Side-chain chemistry of a minibinder against a fungal secreted protein

A surface of strands and loops poses a mixed chemical problem: a binder must cover nonpolar side chains while supplying partners for the backbone groups and charges it removes from water. Here that surface belonged to a small secreted protein from Sordariomycetes, and the binder was an 87-residue helical miniprotein.

Target sequence: MHIPRLAALGAALTTTVKAFTPLNITALSTRNGYSVIECWQLTSVPVEARAALNYAVGGDLTRAEWSIIQPRTTVGEAWAPAVQLTVILNGLIRITSPAPPRNASQATPSPSSPGGSSGDDASARPAQTTAYIQPGTVSSSLVIAADLKNASAHAGHFTEFPGDEPTVLVQVPFAGDAAPEHVVLGEGPCERGSWGGGI

Starting binder: MSRKEEIIEFVKENAKKGLTKTVSKEVASLTEEDLAQFGKGTDLYNAVVSLKNVALDGEPASPKHVKNHRQAARMAIKDVLQAIENS

The predicted pose of the binder on its target:
Amino acid sequence: MHIPRLAALGAALTTTVKAFTPLNITALSTRNGYSVIECWQLTSVPVEARAALNYAVGGDLTRAEWSIIQPRTTVGEAWAPAVQLTVILNGLIRITSPAPPRNASQATPSPSSPGGSSGDDASARPAQTTAYIQPGTVSSSLVIAADLKNASAHAGHFTEFPGDEPTVLVQVPFAGDAAPEHVVLGEGPCERGSWGGGI
Amino acid sequence: MSRKEEIIEFVKENAKKGLTKTVSKEVASLTEEDLAQFGKGTDLYNAVVSLKNVALDGEPASPKHVKNHRQAARMAIKDVLQAIENS
């Protein structure tokens, strides 16, 4: 008689693991010495509290910075100054990063072509991926920048703030450059269905 | 006509309109199989994926932010057209 109860308990444990929509965040990460855009699914389990579903985005935080960027601003090649969460409150961010193939054999770097212009040889560099970060969205108002220069020295990312209004950000470095625990869902920005699974 | 060619023509025909409700619905409905026809790992594939992501975000509810969404849509469409030209 006890064996069936143990089996039922095992089944009940599997049915009590009810994961609603996990939090997916577009991230600047590193691969093969390049800054890359990835989709991160955070492993933290959200906590329901009355009118909210609360996602832990990271552990210890150091400080928050309020950043105001002038309209129509283009930033050259750059790297994350720290592993940090960025929240957009106004404006628009366009981020472009290299997209090297996962397999190094597909990204065989060619020496400069004979007689070709160095530096502009598109065949010598990986493809690119672009993410748009904009306010007022559930899934595209956050980005985590983790592409530190010491891990992505081959090439960084490029950022534009192309709007006619100032771009306003809150930037929050994680203590010890410790990114939140995640799994990588894929290359490029997160693909997002309508928000409102389980909630 | 291939599915890839259909999608390219659709983007070209609607480039000036941008991501209207009808265009956004069509772009957001692109499947992984549809996207794979552009060649995973290429600039063209990545540009179409980025355009789909803008369409999936949809227009913000706040009128304050709609202008920025429409700008993202225009830039994403331009990137697709440029990648077509370069392919």

All structures were predicted, and every verdict on binding was computed from them rather than measured. Below, residues numbered up to 87 are the binder's, and higher numbers are the target's. Each variant was made from, and compared with, the working design, meaning the best so far.

The first variant changed Met75 to Trp, where methionine had rested against the target's Arg94, Tyr132 and Pro162. This was predicted to be severely damaging. No reliable binding pose emerged, perhaps because the rigid indole could not fit where a flexible chain had.

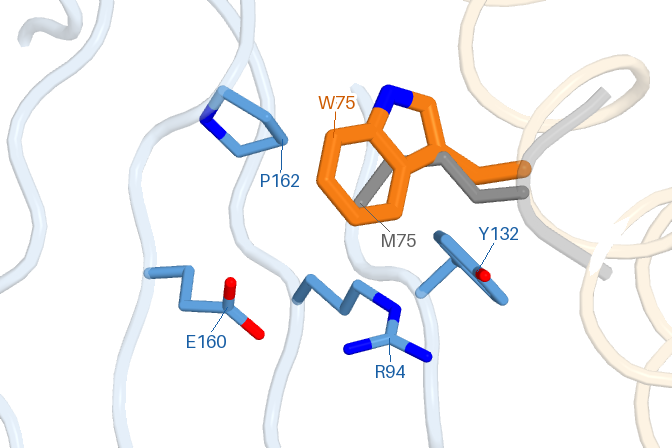
Met75 to Trp near target Arg94, Tyr132 and Pro162, with the old side chain gray, the new one orange and target residues blue. Each close-up shows one of several predicted models, with close polar atoms joined by dashes; the text goes by what most predictions agree on, which may be fewer bonds.

Val54 to Met and Ala72 to Trp replaced residues that both touched target Tyr132, with Ala72 also meeting Leu92. The pair was predicted to be highly damaging, and the binder could not be placed with confidence. Crowding around Tyr132 was a plausible cause.

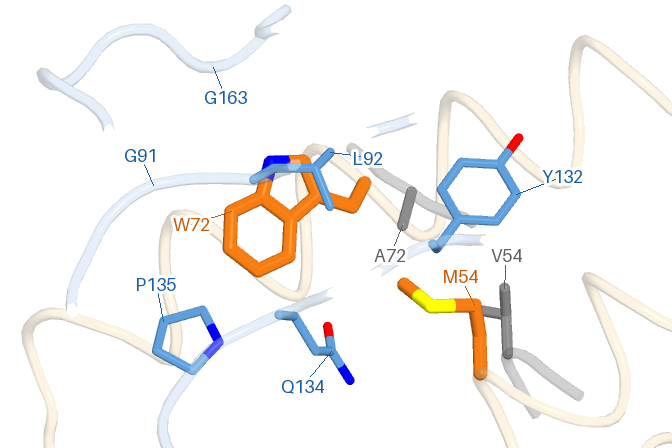
Ala72 to Trp and Val54 to Met, with target Leu92, Tyr132 and Gln134.

Gly41 to Ile altered a loop residue grazing target Ala127, while Ser50 to Gln replaced a hydrogen-bond partner of the Thr130 backbone. In the prediction they were very damaging, leaving the docking uncertain. Either lost loop flexibility or glutamine's extra length could have been responsible.

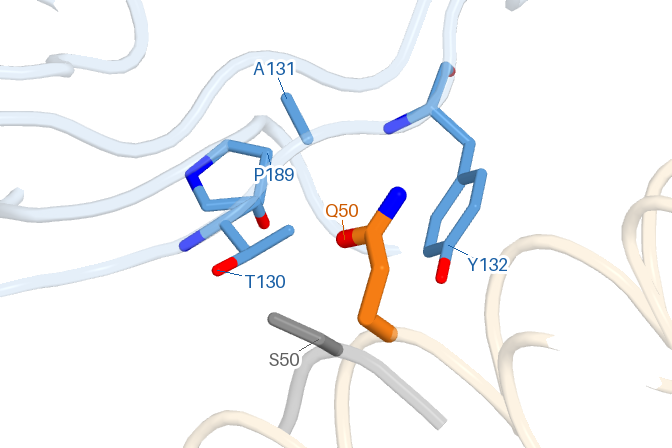
Ser50 to Gln beside target Thr130 and Tyr132.

Asn53 to Lys, Pro60 to Ala and Asp79 to Asn came together. The first two positions only brushed the target, whereas Asp79 formed a salt bridge with Arg94 and a hydrogen bond with Tyr132. Severe damage was predicted, with no dependable pose. Neutralizing Asp79 was a reasonable suspect, though never tested alone.

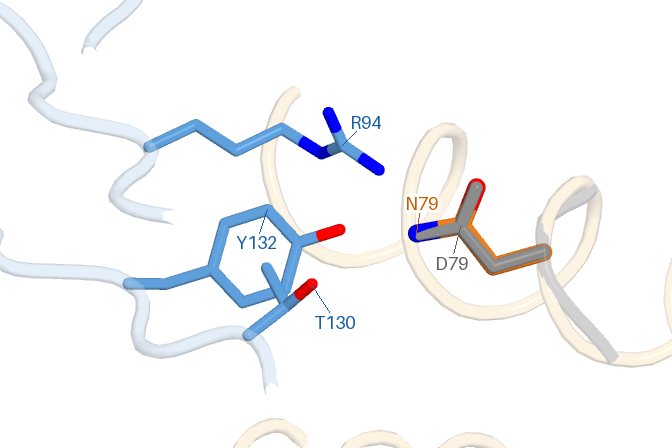
Asp79 to Asn, overlaid on the earlier pose, with target Arg94 and Tyr132.

Another variant combined Asp43 to Thr, His65 to Tyr and Ile84 to Val. Asp43 had touched target Ala127 and bonded to the Gln128 backbone, His65 had leaned on Pro135, and Ile84 had no steady contact. The set was predicted to be advantageous and became the working design. Tyr65 covered Pro135 and Gly136 and hydrogen-bonded to the Leu89 backbone, Thr43 made only slight contact, and binder Asn46 gained a bond to Thr129. Tyrosine's longer reach may have helped, but its share was not isolated.

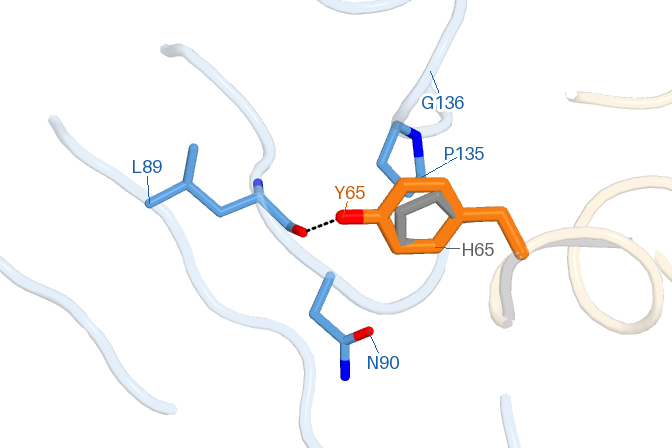
His65 to Tyr among target Leu89, Pro135 and Gly136.

Asp57 to Leu exchanged a carboxylate that hydrogen-bonded to target Gln134 and Ser140 and touched Thr137. The substitution was predicted to be strongly damaging. Leucine merely rested on Ser140, and the bonds from Asn46 to Thr129 and Asp79 to Tyr132 disappeared. This polar patch apparently needed hydrogen-bond acceptors, which leucine lacks.

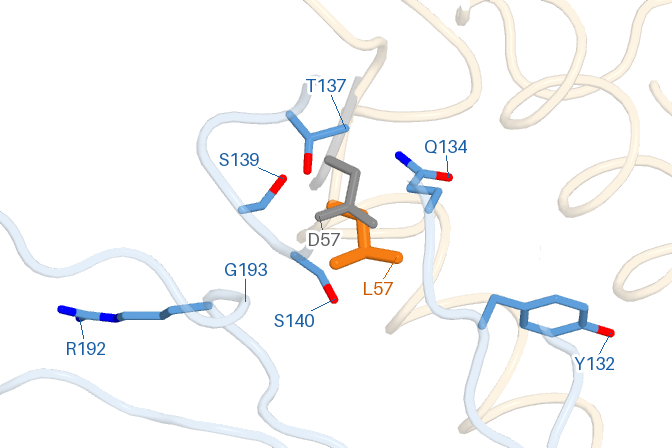
Asp57 to Leu facing target Gln134, Thr137 and Ser140.

Asp57 to Arg was tried with His69 to Asn and Met75 to Phe, changing two partners of target Gln134 and the methionine over Tyr132. Their predicted effect was very damaging. Arg57 and Asn69 still bonded to Gln134, and Phe75 met Leu92, Tyr132 and Pro162, but the Ser140 hydrogen bond vanished and binder Gln71 left Leu92 and Pro162. The larger side chains may have displaced their neighbors.

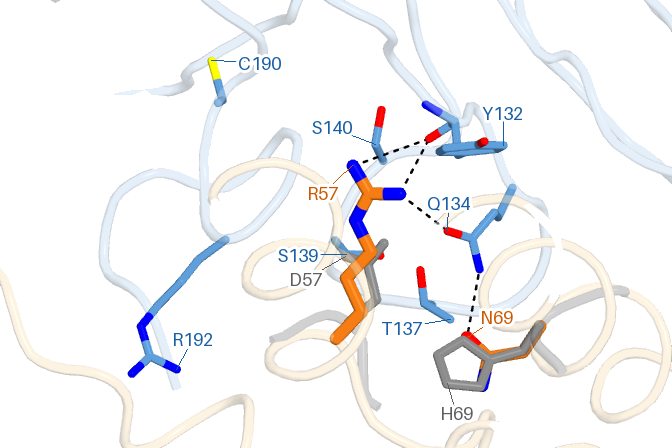
Asp57 to Arg and His69 to Asn, with target Tyr132, Gln134 and Ser140.

Ala72 to Met lengthened the side chain facing target Leu92 and Tyr132. On its own, it was predicted to be severely damaging. Met72 additionally reached Gln134, but binder Met75 lost its packing against Tyr132, as did Asn68 against Gly91. As with tryptophan earlier, there was probably too little room.

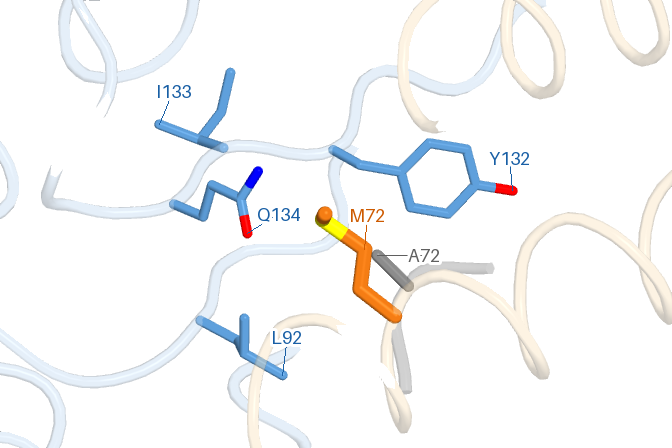
Ala72 to Met beside target Leu92, Tyr132 and Gln134.

Ser50 to Thr, at the hydrogen bond to the target's Thr130 backbone, was paired with Asn86 to Asp, which had no regular contact. This variant was predicted to be advantageous, and both substitutions were carried forward. Thr50 kept the bond and added packing against Tyr132. Gaining a methyl while retaining the hydroxyl was the likelier explanation, although Asp86 could have contributed.

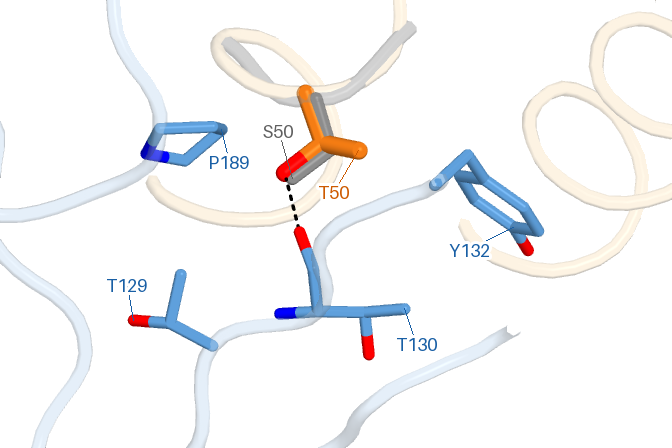
Ser50 to Thr with target Thr130 and Tyr132.

Gly41 to Trp put a large ring in the loop that skimmed target Ala127. The prediction was for heavy damage. Trp41 reached Pro114, Ala127 and Glu187, yet binder Asn46 lost its Thr129 bond and Ala76 left Tyr132. New contacts at the edge seemed to cost the central fit.

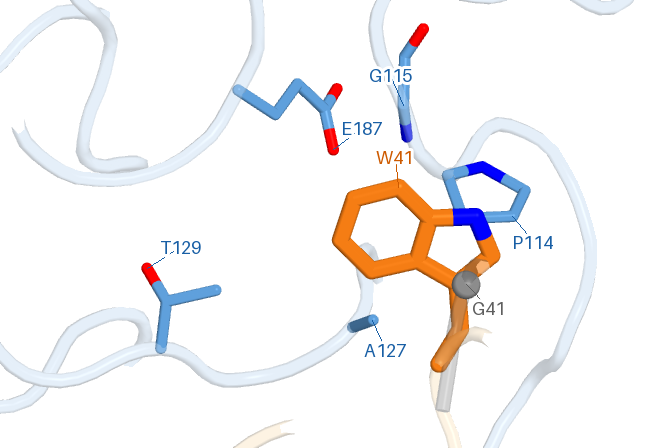
Gly41 to Trp near target Pro114, Ala127 and Glu187.

Leu56 to Ile and Asn68 to Asp changed a residue then grazing target Glu191 and Arg192 and another lying against Gly91. Together they were predicted to be damaging. Ile56 touched Arg192 and Asp68 touched Gly91 and Leu92, so the contacts did not explain the decline. Repulsion from target Asp164 and Glu165 was one possibility.

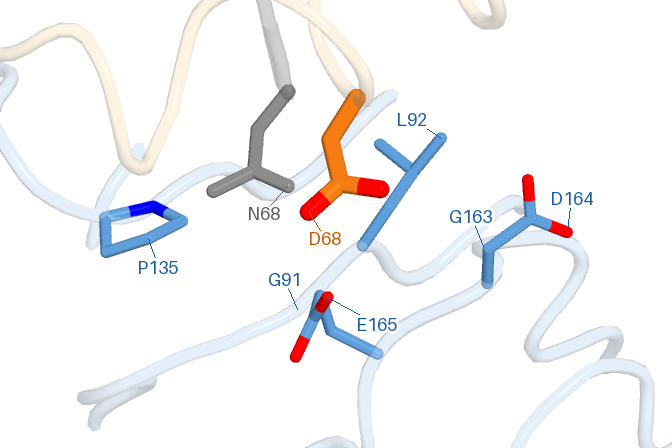
Asn68 to Asp with target Gly91, Leu92, Asp164 and Glu165.

Lys64 to Tyr, at a faint contact with target Asn90, accompanied Met75 to Arg, amid Arg94, Tyr132 and Pro162. The computed outcome was highly damaging. Tyr64 only grazed Glu165, while Arg75 formed a salt bridge with Glu160 but lost Pro162 and sat close to Arg94. Repulsion and poorer packing probably outweighed the new bridge.

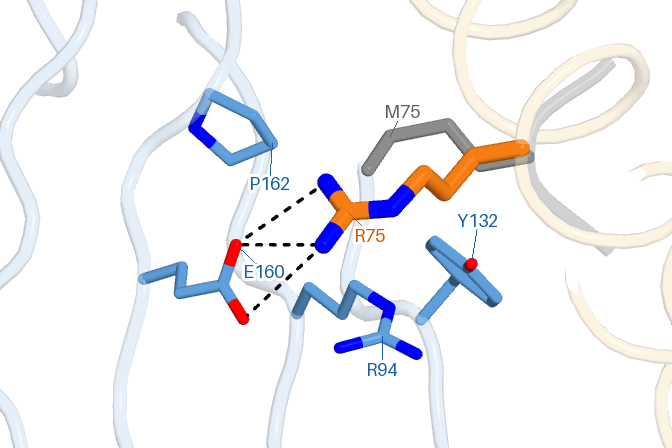
Met75 to Arg among target Arg94, Tyr132 and Glu160.

Leu56 to Gln made the light contact with target Glu191 and Arg192 polar. It was predicted to be tolerated, with essentially no change, and was not retained. Gln56 hydrogen-bonded with Arg192 while binder Ala76 lost Tyr132, so gains and losses may have canceled.

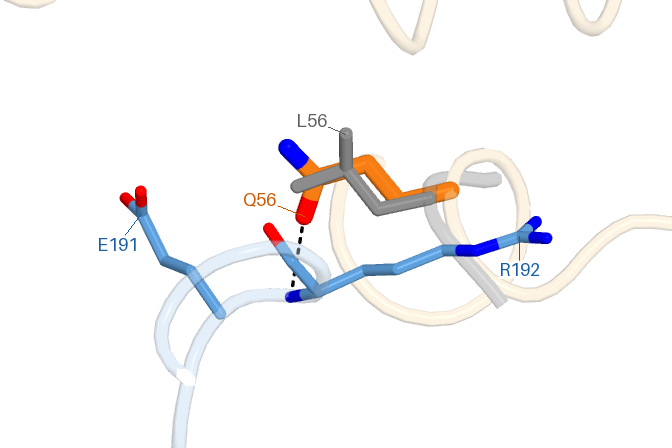
Leu56 to Gln beside target Glu191 and Arg192.

Asn68 to His, against target Gly91, came with Gln71 to Val, where glutamine had touched Leu92 and Pro162 and bonded to the latter's backbone. The combination was predicted to be damaging. His68 made hydrogen bonds to Asn90 and Gly91, and Val71 kept the packing but lost the backbone bond, which may have mattered more.

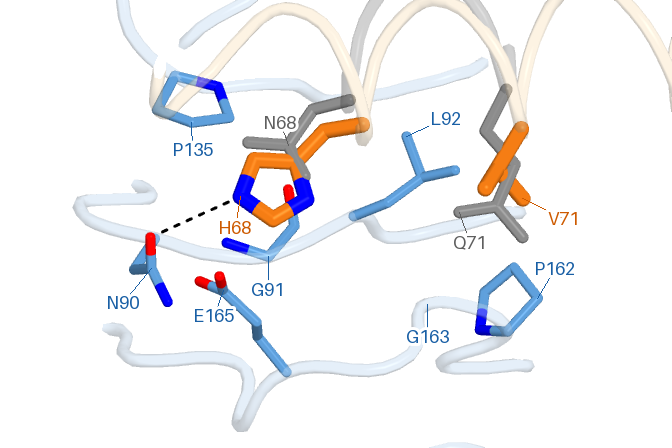
Asn68 to His and Gln71 to Val, with target Asn90, Gly91 and Pro162.

Asn68 to Trp and Met75 to Ile revisited the contacts with target Gly91 and the Tyr132 patch. Modeling rated them severely damaging. Trp68 spread over Asn90, Gly91, Leu92, Pro135 and Glu165, but Ile75 missed Pro162 and binder Asp79 lost its Tyr132 bond. The bulky ring, the shorter branched chain or both may have upset the fit.

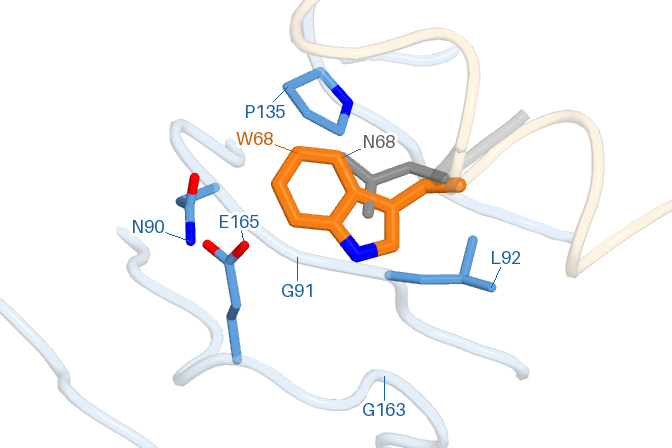
Asn68 to Trp near target Asn90, Gly91 and Pro135.

Leu56 to Phe changed the residue skirting target Glu191 and Arg192, and Lys67 to Arg changed one then without a steady partner. They were predicted to be damaging. Phe56 lay against Arg192 and Gly193 and Arg67 paired with Glu165, but binder Asp57 lost Gln134, Thr137 and Ser140, probably the costlier side of the trade.

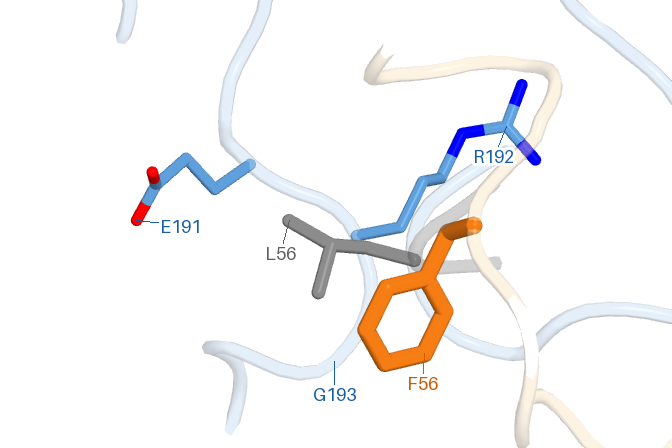
Leu56 to Phe with target Arg192 and Gly193.

Glu32 to Ser removed a charge that had no lasting target contact. This was predicted to be advantageous and joined the working design. Ser32 hydrogen-bonded to target Glu191, binder Val49 settled against that glutamate, and Asn53 engaged Arg192. Relieving repulsion between the glutamates plausibly let this target loop approach.

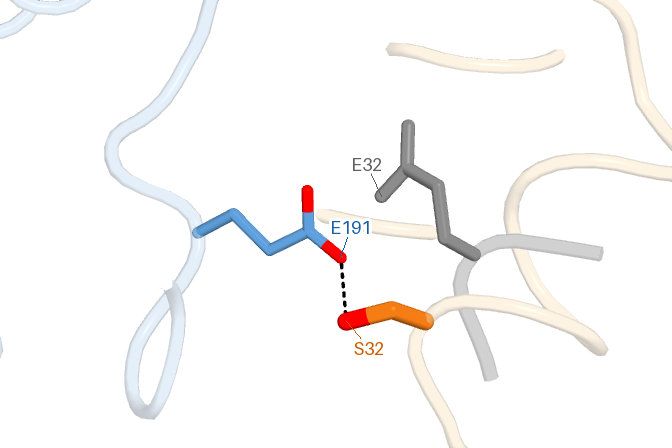
Glu32 to Ser facing target Glu191.

Asp57 to Ser, Ala72 to Lys and Ala76 to Gly were combined. Asp57 by now also formed a salt bridge with target Arg192, and both alanines touched Tyr132. The trio was predicted to be very damaging. Ser57 had no stable contact, Lys72 bonded to Gln134 but left Leu92, and Gly76 scarcely reached Tyr132. Both polar and nonpolar losses likely contributed.

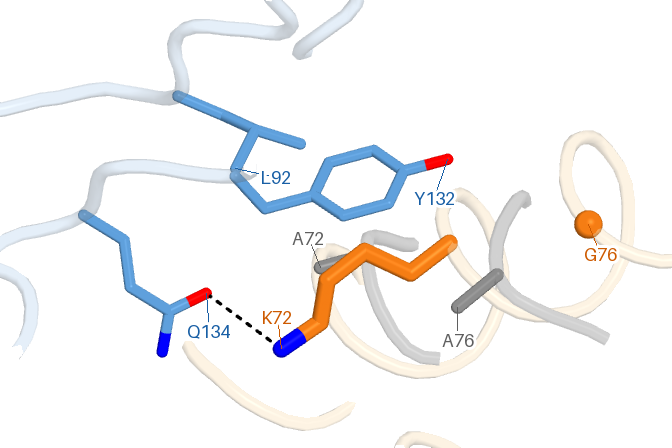
Ala72 to Lys and Ala76 to Gly, with target Leu92, Tyr132 and Gln134.

The best design overall carried Glu32 to Ser, Asp43 to Thr, Ser50 to Thr, His65 to Tyr, Ile84 to Val and Asn86 to Asp. Its interface was confidently modeled, and its predicted binding was far better than the starting binder's.

Final binder: MSRKEEIIEFVKENAKKGLTKTVSKEVASLTSEDLAQFGKGTTLYNAVVTLKNVALDGEPASPKYVKNHRQAARMAIKDVLQAVEDS

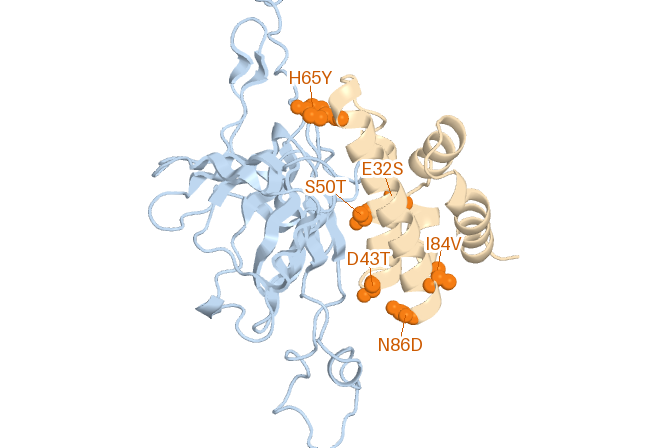
The final complex, with the target pale blue, the binder pale orange and substituted side chains as orange spheres.

The predictions favored a snug nonpolar center around target Leu92, Tyr132 and Pro162, built from binder Val54, small Ala72 and Ala76, and flexible Met75. Around it they favored carboxylates at Asp57, for Gln134, Ser140 and Arg192, and at Asp79, for Arg94 and Tyr132. Asn46, Thr50, Tyr65 and Gln71 supplied hydrogen bonds to the target backbone, and a small neutral hydroxyl at position 32 suited Glu191.

They argued against bulk at positions 41 and 72, replacing Met75, and disturbing Asp57's hydrogen bonds. Replacements of Asn68 also fared poorly, though only in combinations. Added contacts rarely helped predicted binding when existing ones were lost in exchange.